Client: My target is an HPr family phosphocarrier protein from Desulfosarcina: MSTRTITLQIVNALGLHARPAAQLAQLAGRAKGGVWIARGAEKINAGSLLDILTLGCMQGETITLSADDTADLDILEQMAGLVRSGFGEP

My starting binder is a nanobody: QVQLQESGGGLVQPGGSLRLSCAASGSVSSIYAAGWYRQVPGKERELVATIFDDDFTVFADSARGRFTISRGNAKNTVYLQMNNLKPEDTAVYYCWSLTRSNLRKVTWGQGTQVTVSS

Where do they meet?

Consultant: Mainly on helices. Target L49, L50 and L53 form a hydrophobic patch, covered by binder L47, F52, V58, W96, L98, V106 and W108. Binder Y32, D54 and F56 meet target A18 or R19, while binder R104 pairs with target E42. Numbering is sequential along each chain, without an antibody scheme. Nothing here is measured: the structures are computed, and every verdict on binding comes from scoring a predicted interface. Each design edits the baseline, the best binder so far.

Client: What does V to M at position 106 do?

Consultant: It is far inferior by the score. V106, in CDR3, rests against target L50, whereas the methionine version cannot be placed reliably. The longer chain may not fit these surroundings.

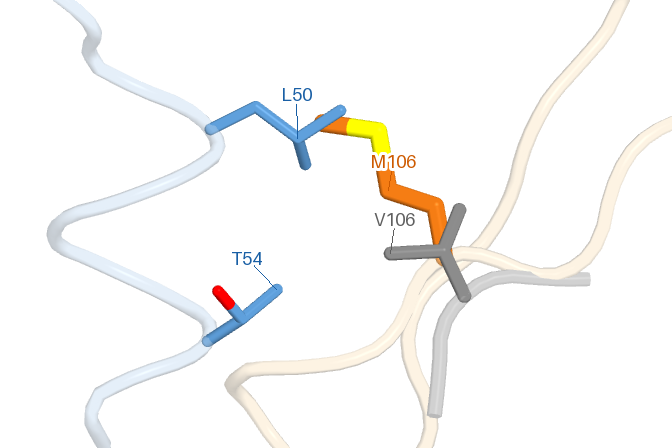
V to M at position 106 near target L50 and T54, with the old side chain gray, the new one orange and target residues blue. Each close-up shows one of several predicted models, with close polar atoms joined by dashes; the text counts only contacts that most of the models share.

Client: What about F to M at position 52, L to Y at position 98 and R to N at position 104?

Consultant: That is a much poorer predicted binder, with no dependable binding mode. In the baseline, F52 touches target A18 and L53, L98 covers target L50, L53 and T54, and R104 supplies a salt bridge. Packing and charge change together, so no single edit takes the blame.

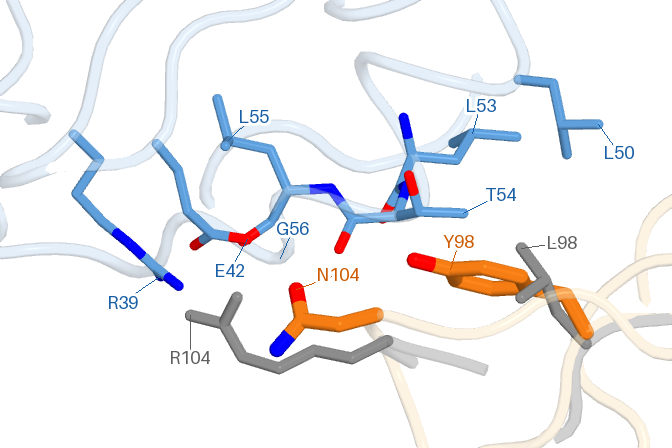
L to Y at position 98 and R to N at position 104, overlaid on the baseline pose near target E42, L50 and L53.

Client: And F to A at position 56?

Consultant: This is expected to reduce affinity. The CDR2 ring lies against target A18 and R19, and without it the binder's placement becomes uncertain. A methyl group probably cannot cover that surface.

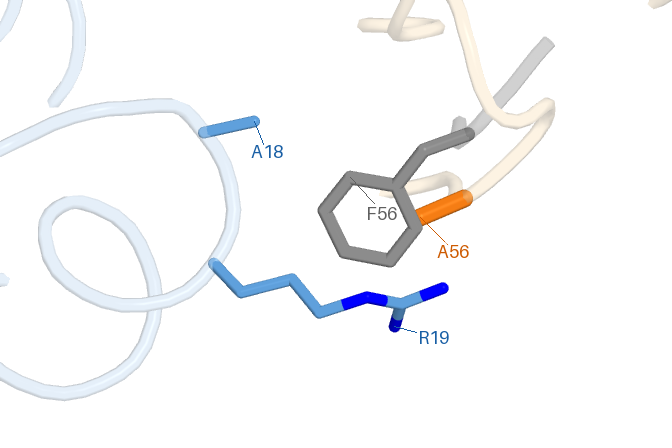
F to A at position 56, beside target A18 and R19.

Client: How does F to M at position 52 fare alone?

Consultant: It is inferior by the score. In CDR2, methionine keeps the contact with target A18 but loses target L53, suggesting that the broad ring bridges them better than a flexible chain.

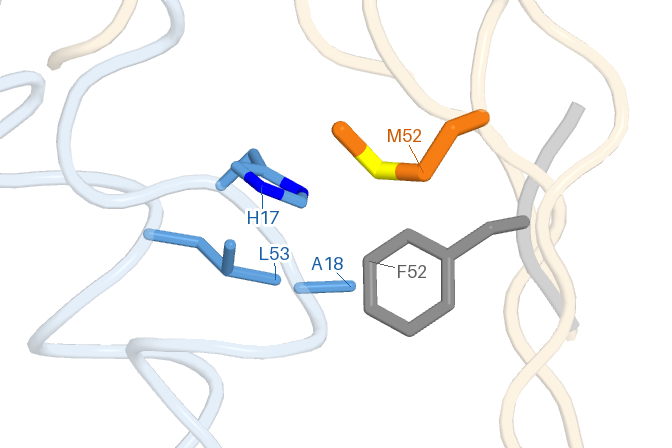
F to M at position 52, with target H17, A18 and L53.

Client: What about A to T at position 34?

Consultant: Predicted binding is essentially unchanged. Neither side chain at this CDR1 position touches the target consistently, and the starting design remains the baseline.

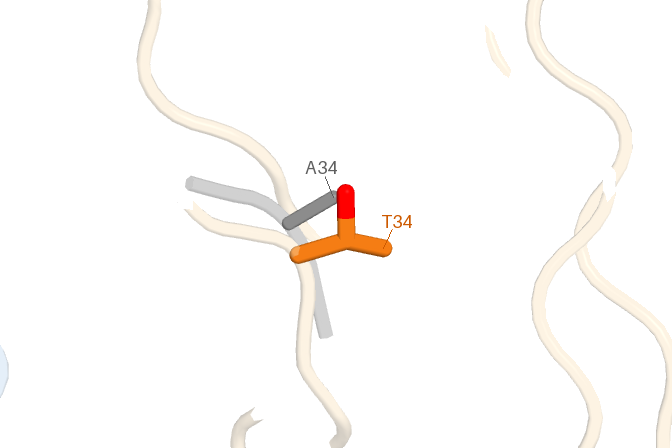
A to T at position 34, with no target residue close enough to draw.

Client: Suppose we combine F to L at position 52, D to Q at position 54 and F to Q at position 56?

Consultant: These are expected to reduce affinity greatly. CDR2 gives up two rings that cover target A18, R19 and L53, plus its salt bridge to target R19, and no trustworthy pose emerges. The individual costs cannot be separated.

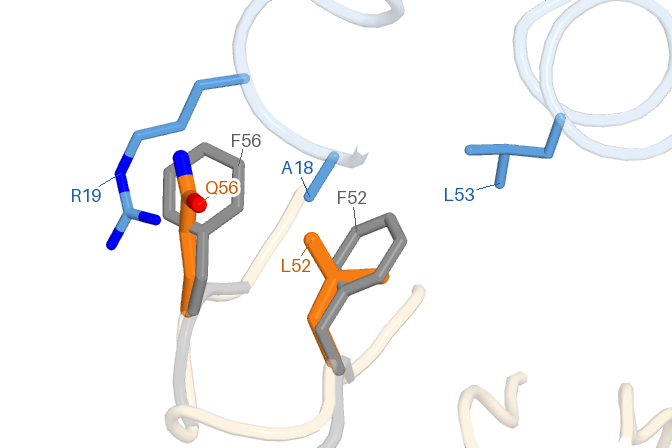
F to L at position 52 and F to Q at position 56, overlaid on the baseline pose near target A18, R19 and L53.

Client: And A to T at position 34, F to W at position 56 and W to V at position 96?

Consultant: This is a better predicted binder, and all three edits enter the baseline. W56 keeps target A18 and R19, and its larger ring also reaches target A22. In CDR3, V96 only grazes target L50, which tryptophan covers.

Elsewhere, framework Y37 gains hydrogen bonds to target S48 and D51, and binder L47 meets target S48. The binder loses Y32's hydrogen bond to the target A18 backbone, D54's salt bridge to target R19 and L98's contact with target T54. It seems to settle differently, though no edit can be credited alone.

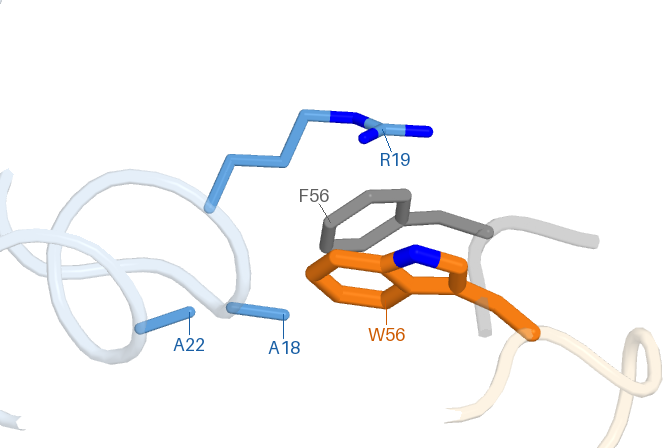
F to W at position 56, beside target A18, R19 and A22.

Client: What does V to I at position 28 do?

Consultant: It is superior by the score and joins the baseline. Neither residue at this CDR1 position makes lasting target contact. Binder T50 gains packing against target L49, while binder R104 loses a hydrogen bond to the target L55 backbone. These indirect changes do not clearly explain the gain.

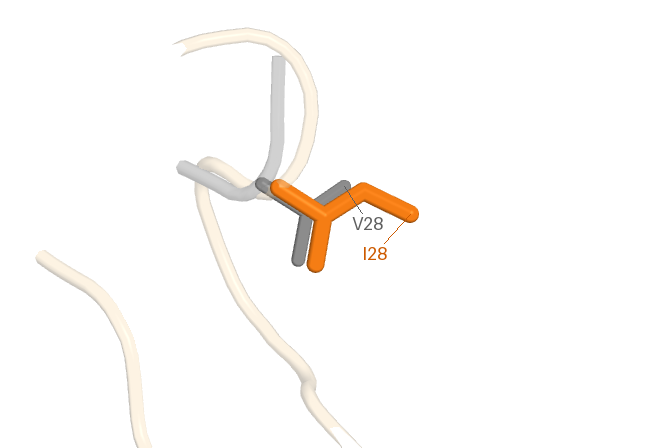
V to I at position 28, with no target residue near enough to show.

Client: How about R to Y at position 104?

Consultant: Expected affinity falls sharply. This CDR3 arginine, although near the like-charged target R39, forms a salt bridge with target E42 and a hydrogen bond to the target T54 backbone. Tyrosine yields no reliable pose, plausibly because a neutral ring cannot reproduce those links.

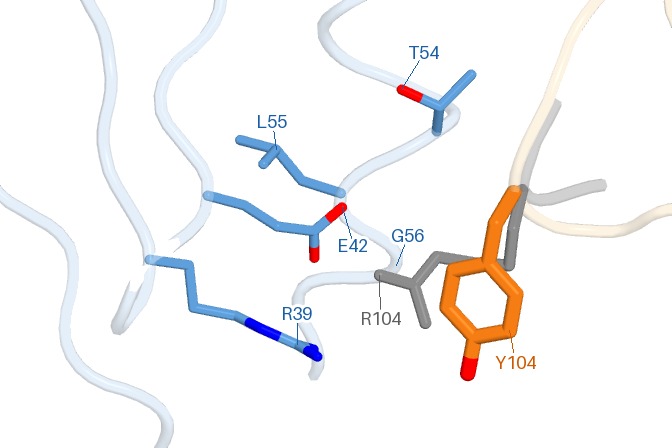
R to Y at position 104, overlaid on the baseline pose near target R39, E42 and T54.

Client: And F to Y at position 52?

Consultant: The design is far inferior by the score. F52 nestles among target A18, L49 and L53, while the tyrosine version has no convincing placement. Its extra hydroxyl may be crowded, or buried without a partner.

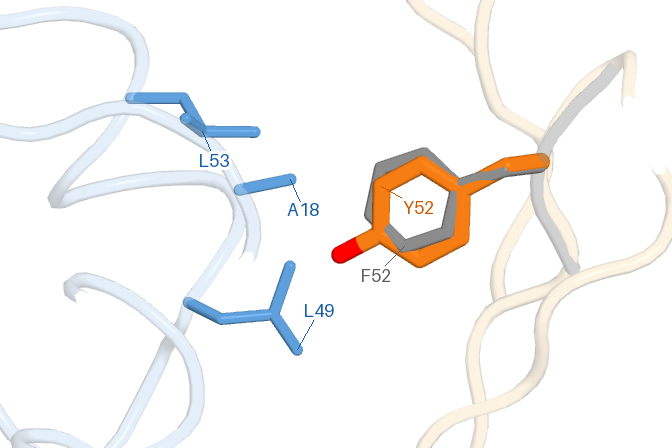
F to Y at position 52, overlaid on the baseline pose near target A18, L49 and L53.

Client: What happens with G to L at position 35?

Consultant: It makes a much poorer predicted binder. G35, in CDR1, just brushes target L50, and with leucine the complex is uncertain. Glycine probably leaves room that a bulky side chain would block.

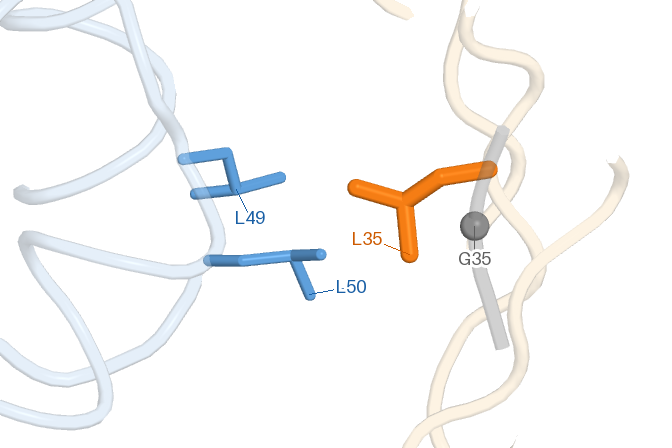
G to L at position 35, beside target L49 and L50.

Client: And L to Q at position 98?

Consultant: That edit is expected to reduce affinity substantially. L98, in CDR3, lies against target L50 and L53, and glutamine leaves the pose unresolved. A polar amide is likely a poor partner for those leucines.

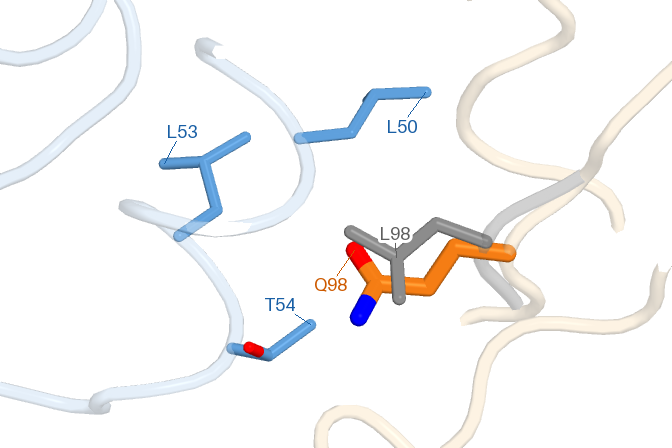
L to Q at position 98, overlaid on the baseline pose near target L50, L53 and T54.

Client: What about F to L at position 52 by itself?

Consultant: By the score, it is far inferior. Leucine retains target A18 but loses target L49 and L53. Binder Y32, D54 and V96 gain contacts, but binder Y37 loses packing against target S48, and salt bridges from binder R45 and D61 to target D51 and R30, respectively, disappear. Hydrophobicity alone seems insufficient without the ring's shape.

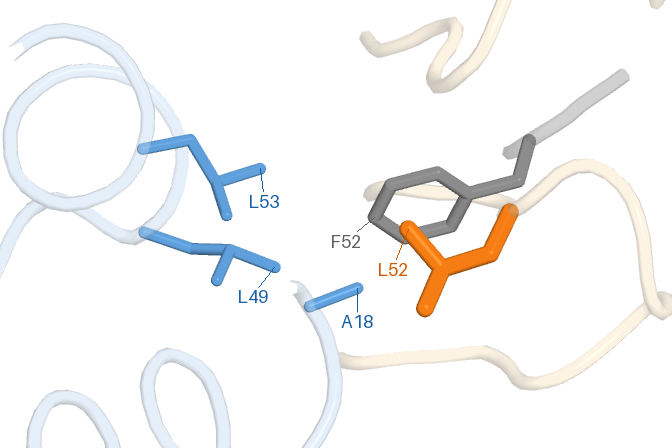
F to L at position 52, with target A18, L49 and L53.

Client: How does V to M at position 106 fare on the current baseline?

Consultant: Here it is expected to enhance affinity, and it is carried forward. Valine now only skims target L50, D51 and T54, whereas methionine packs against target L50 and T54. Binder R104 also gains contact with target L55, although binder D61 loses its salt bridge to target R30. The same edit is far inferior in the starting design, so the intervening edits may have opened space that a longer chain can fill.

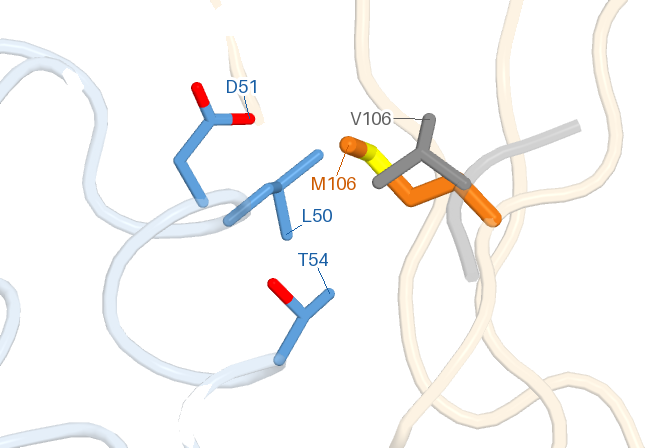
V to M at position 106, beside target L50, D51 and T54.

Client: And W to M at position 56?

Consultant: That gives a poorer predicted binder. Tryptophan spans target A18, R19 and A22, but methionine scarcely reaches even the first. The salt bridge from binder D61 to target R30 returns, apparently without making up for the lost aromatic surface.

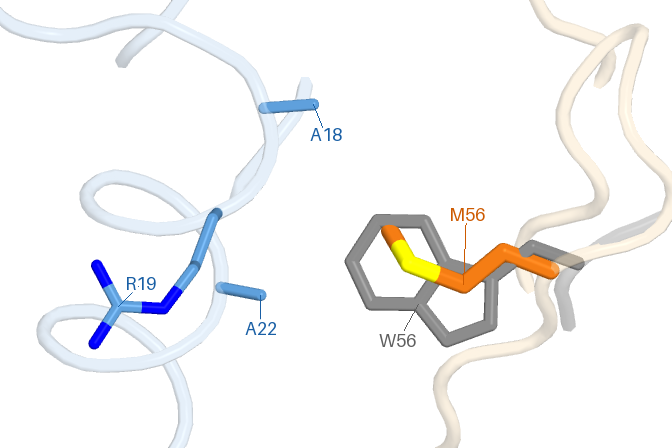
W to M at position 56, with target A18, R19 and A22.

Client: What about M to S at position 106?

Consultant: It is inferior by the score. Serine loses methionine's hold on target L50 and T54, though binder L98 regains target L50. It is probably too short and polar for this spot.

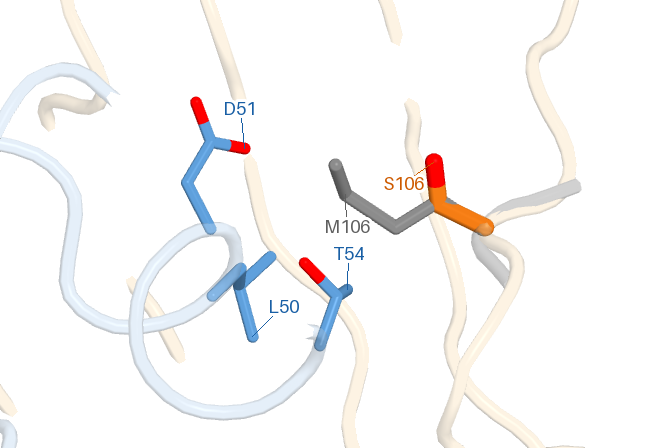
M to S at position 106, near target L50, D51 and T54.

Client: And G to F at position 35?

Consultant: A large reduction in affinity is expected. Glycine's light touch on target L50 gives way to an uncertain pose. As with leucine, lack of room is the likely reason.

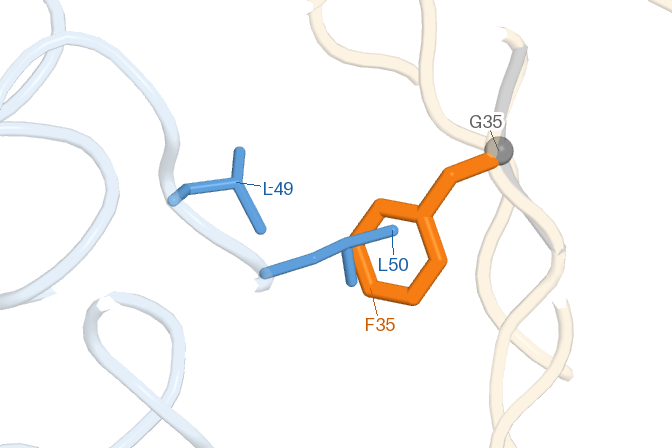
G to F at position 35, overlaid on the baseline pose near target L49 and L50.

Client: What does L to G at position 98 do?

Consultant: The result is a much poorer predicted binder. Leucine presses against target L53, while glycine makes no stable contact, and binder R104 loses its packing against target L55. Glycine may both leave a gap and loosen CDR3.

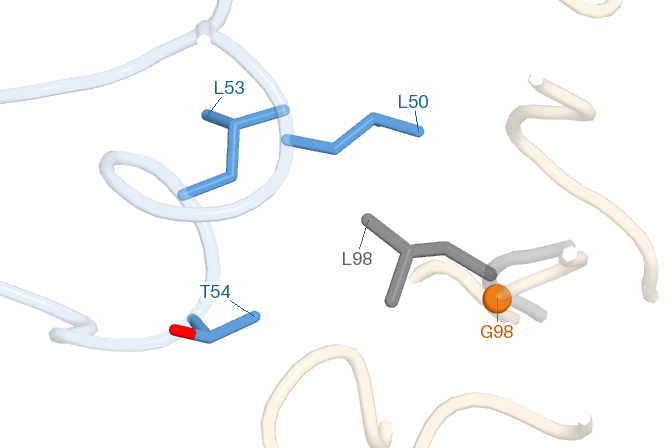
L to G at position 98, beside target L50, L53 and T54.

Client: How about T to Y at position 50, L to Q at position 103 and R to W at position 104?

Consultant: Together they are far inferior by the score, with no credible pose. In the baseline, binder T50 sits against target L49 and L50, binder L103 grazes target L53 and T54, and binder R104 pairs with target E42. Crowding in CDR2 or lost charge in CDR3 could be responsible, but neither is isolated here.

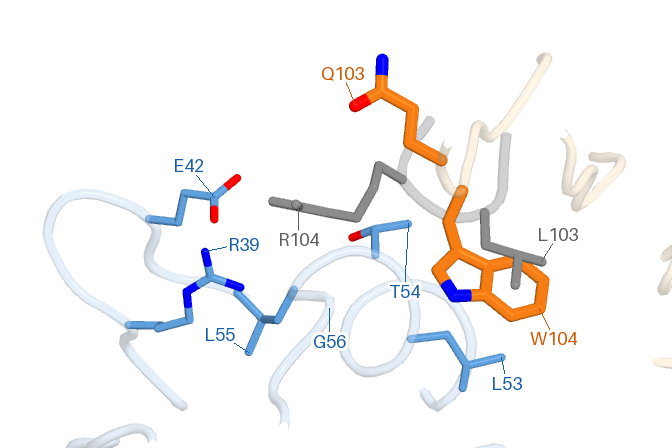
R to W at position 104 and L to Q at position 103, overlaid on the baseline pose near target E42, L53 and T54.

Client: Which design is best overall?

Consultant: The one carrying I28, T34, W56, V96 and M106. It is a far better predicted binder than the start, with a confidently modelled interface: QVQLQESGGGLVQPGGSLRLSCAASGSISSIYATGWYRQVPGKERELVATIFDDDWTVFADSARGRFTISRGNAKNTVYLQMNNLKPEDTAVYYCVSLTRSNLRKMTWGQGTQVTVSS

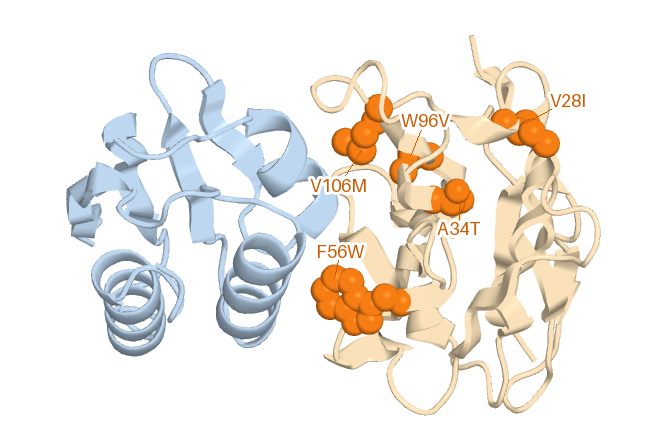
The whole final complex, with the target pale blue, the binder pale orange and side chains that differ from the start as orange spheres.

Client: What does this target want from a binder?

Consultant: The predictions favor closely fitted, largely nonpolar cover over target L49, L50 and L53, supplied by binder L47, T50, F52, V58, L98 and M106. They prefer phenylalanine at binder position 52, leucine at 98 and a broad aromatic, tryptophan, at 56 against target A18, R19 and A22. Methionine at 106 is favored only with the earlier retained edits in place.

Around that core, the modelled interface has polar anchors: binder R104 pairs with target E42, binder Y37 hydrogen-bonds to target S48 and D51, and binder R45 pairs with target D51, though those two framework positions are never edited. The predictions argue against bulk at binder position 35, methionine, leucine or tyrosine at 52, smaller nonaromatic residues at 56, glutamine or glycine at 98, a neutral ring at 104 and serine at 106.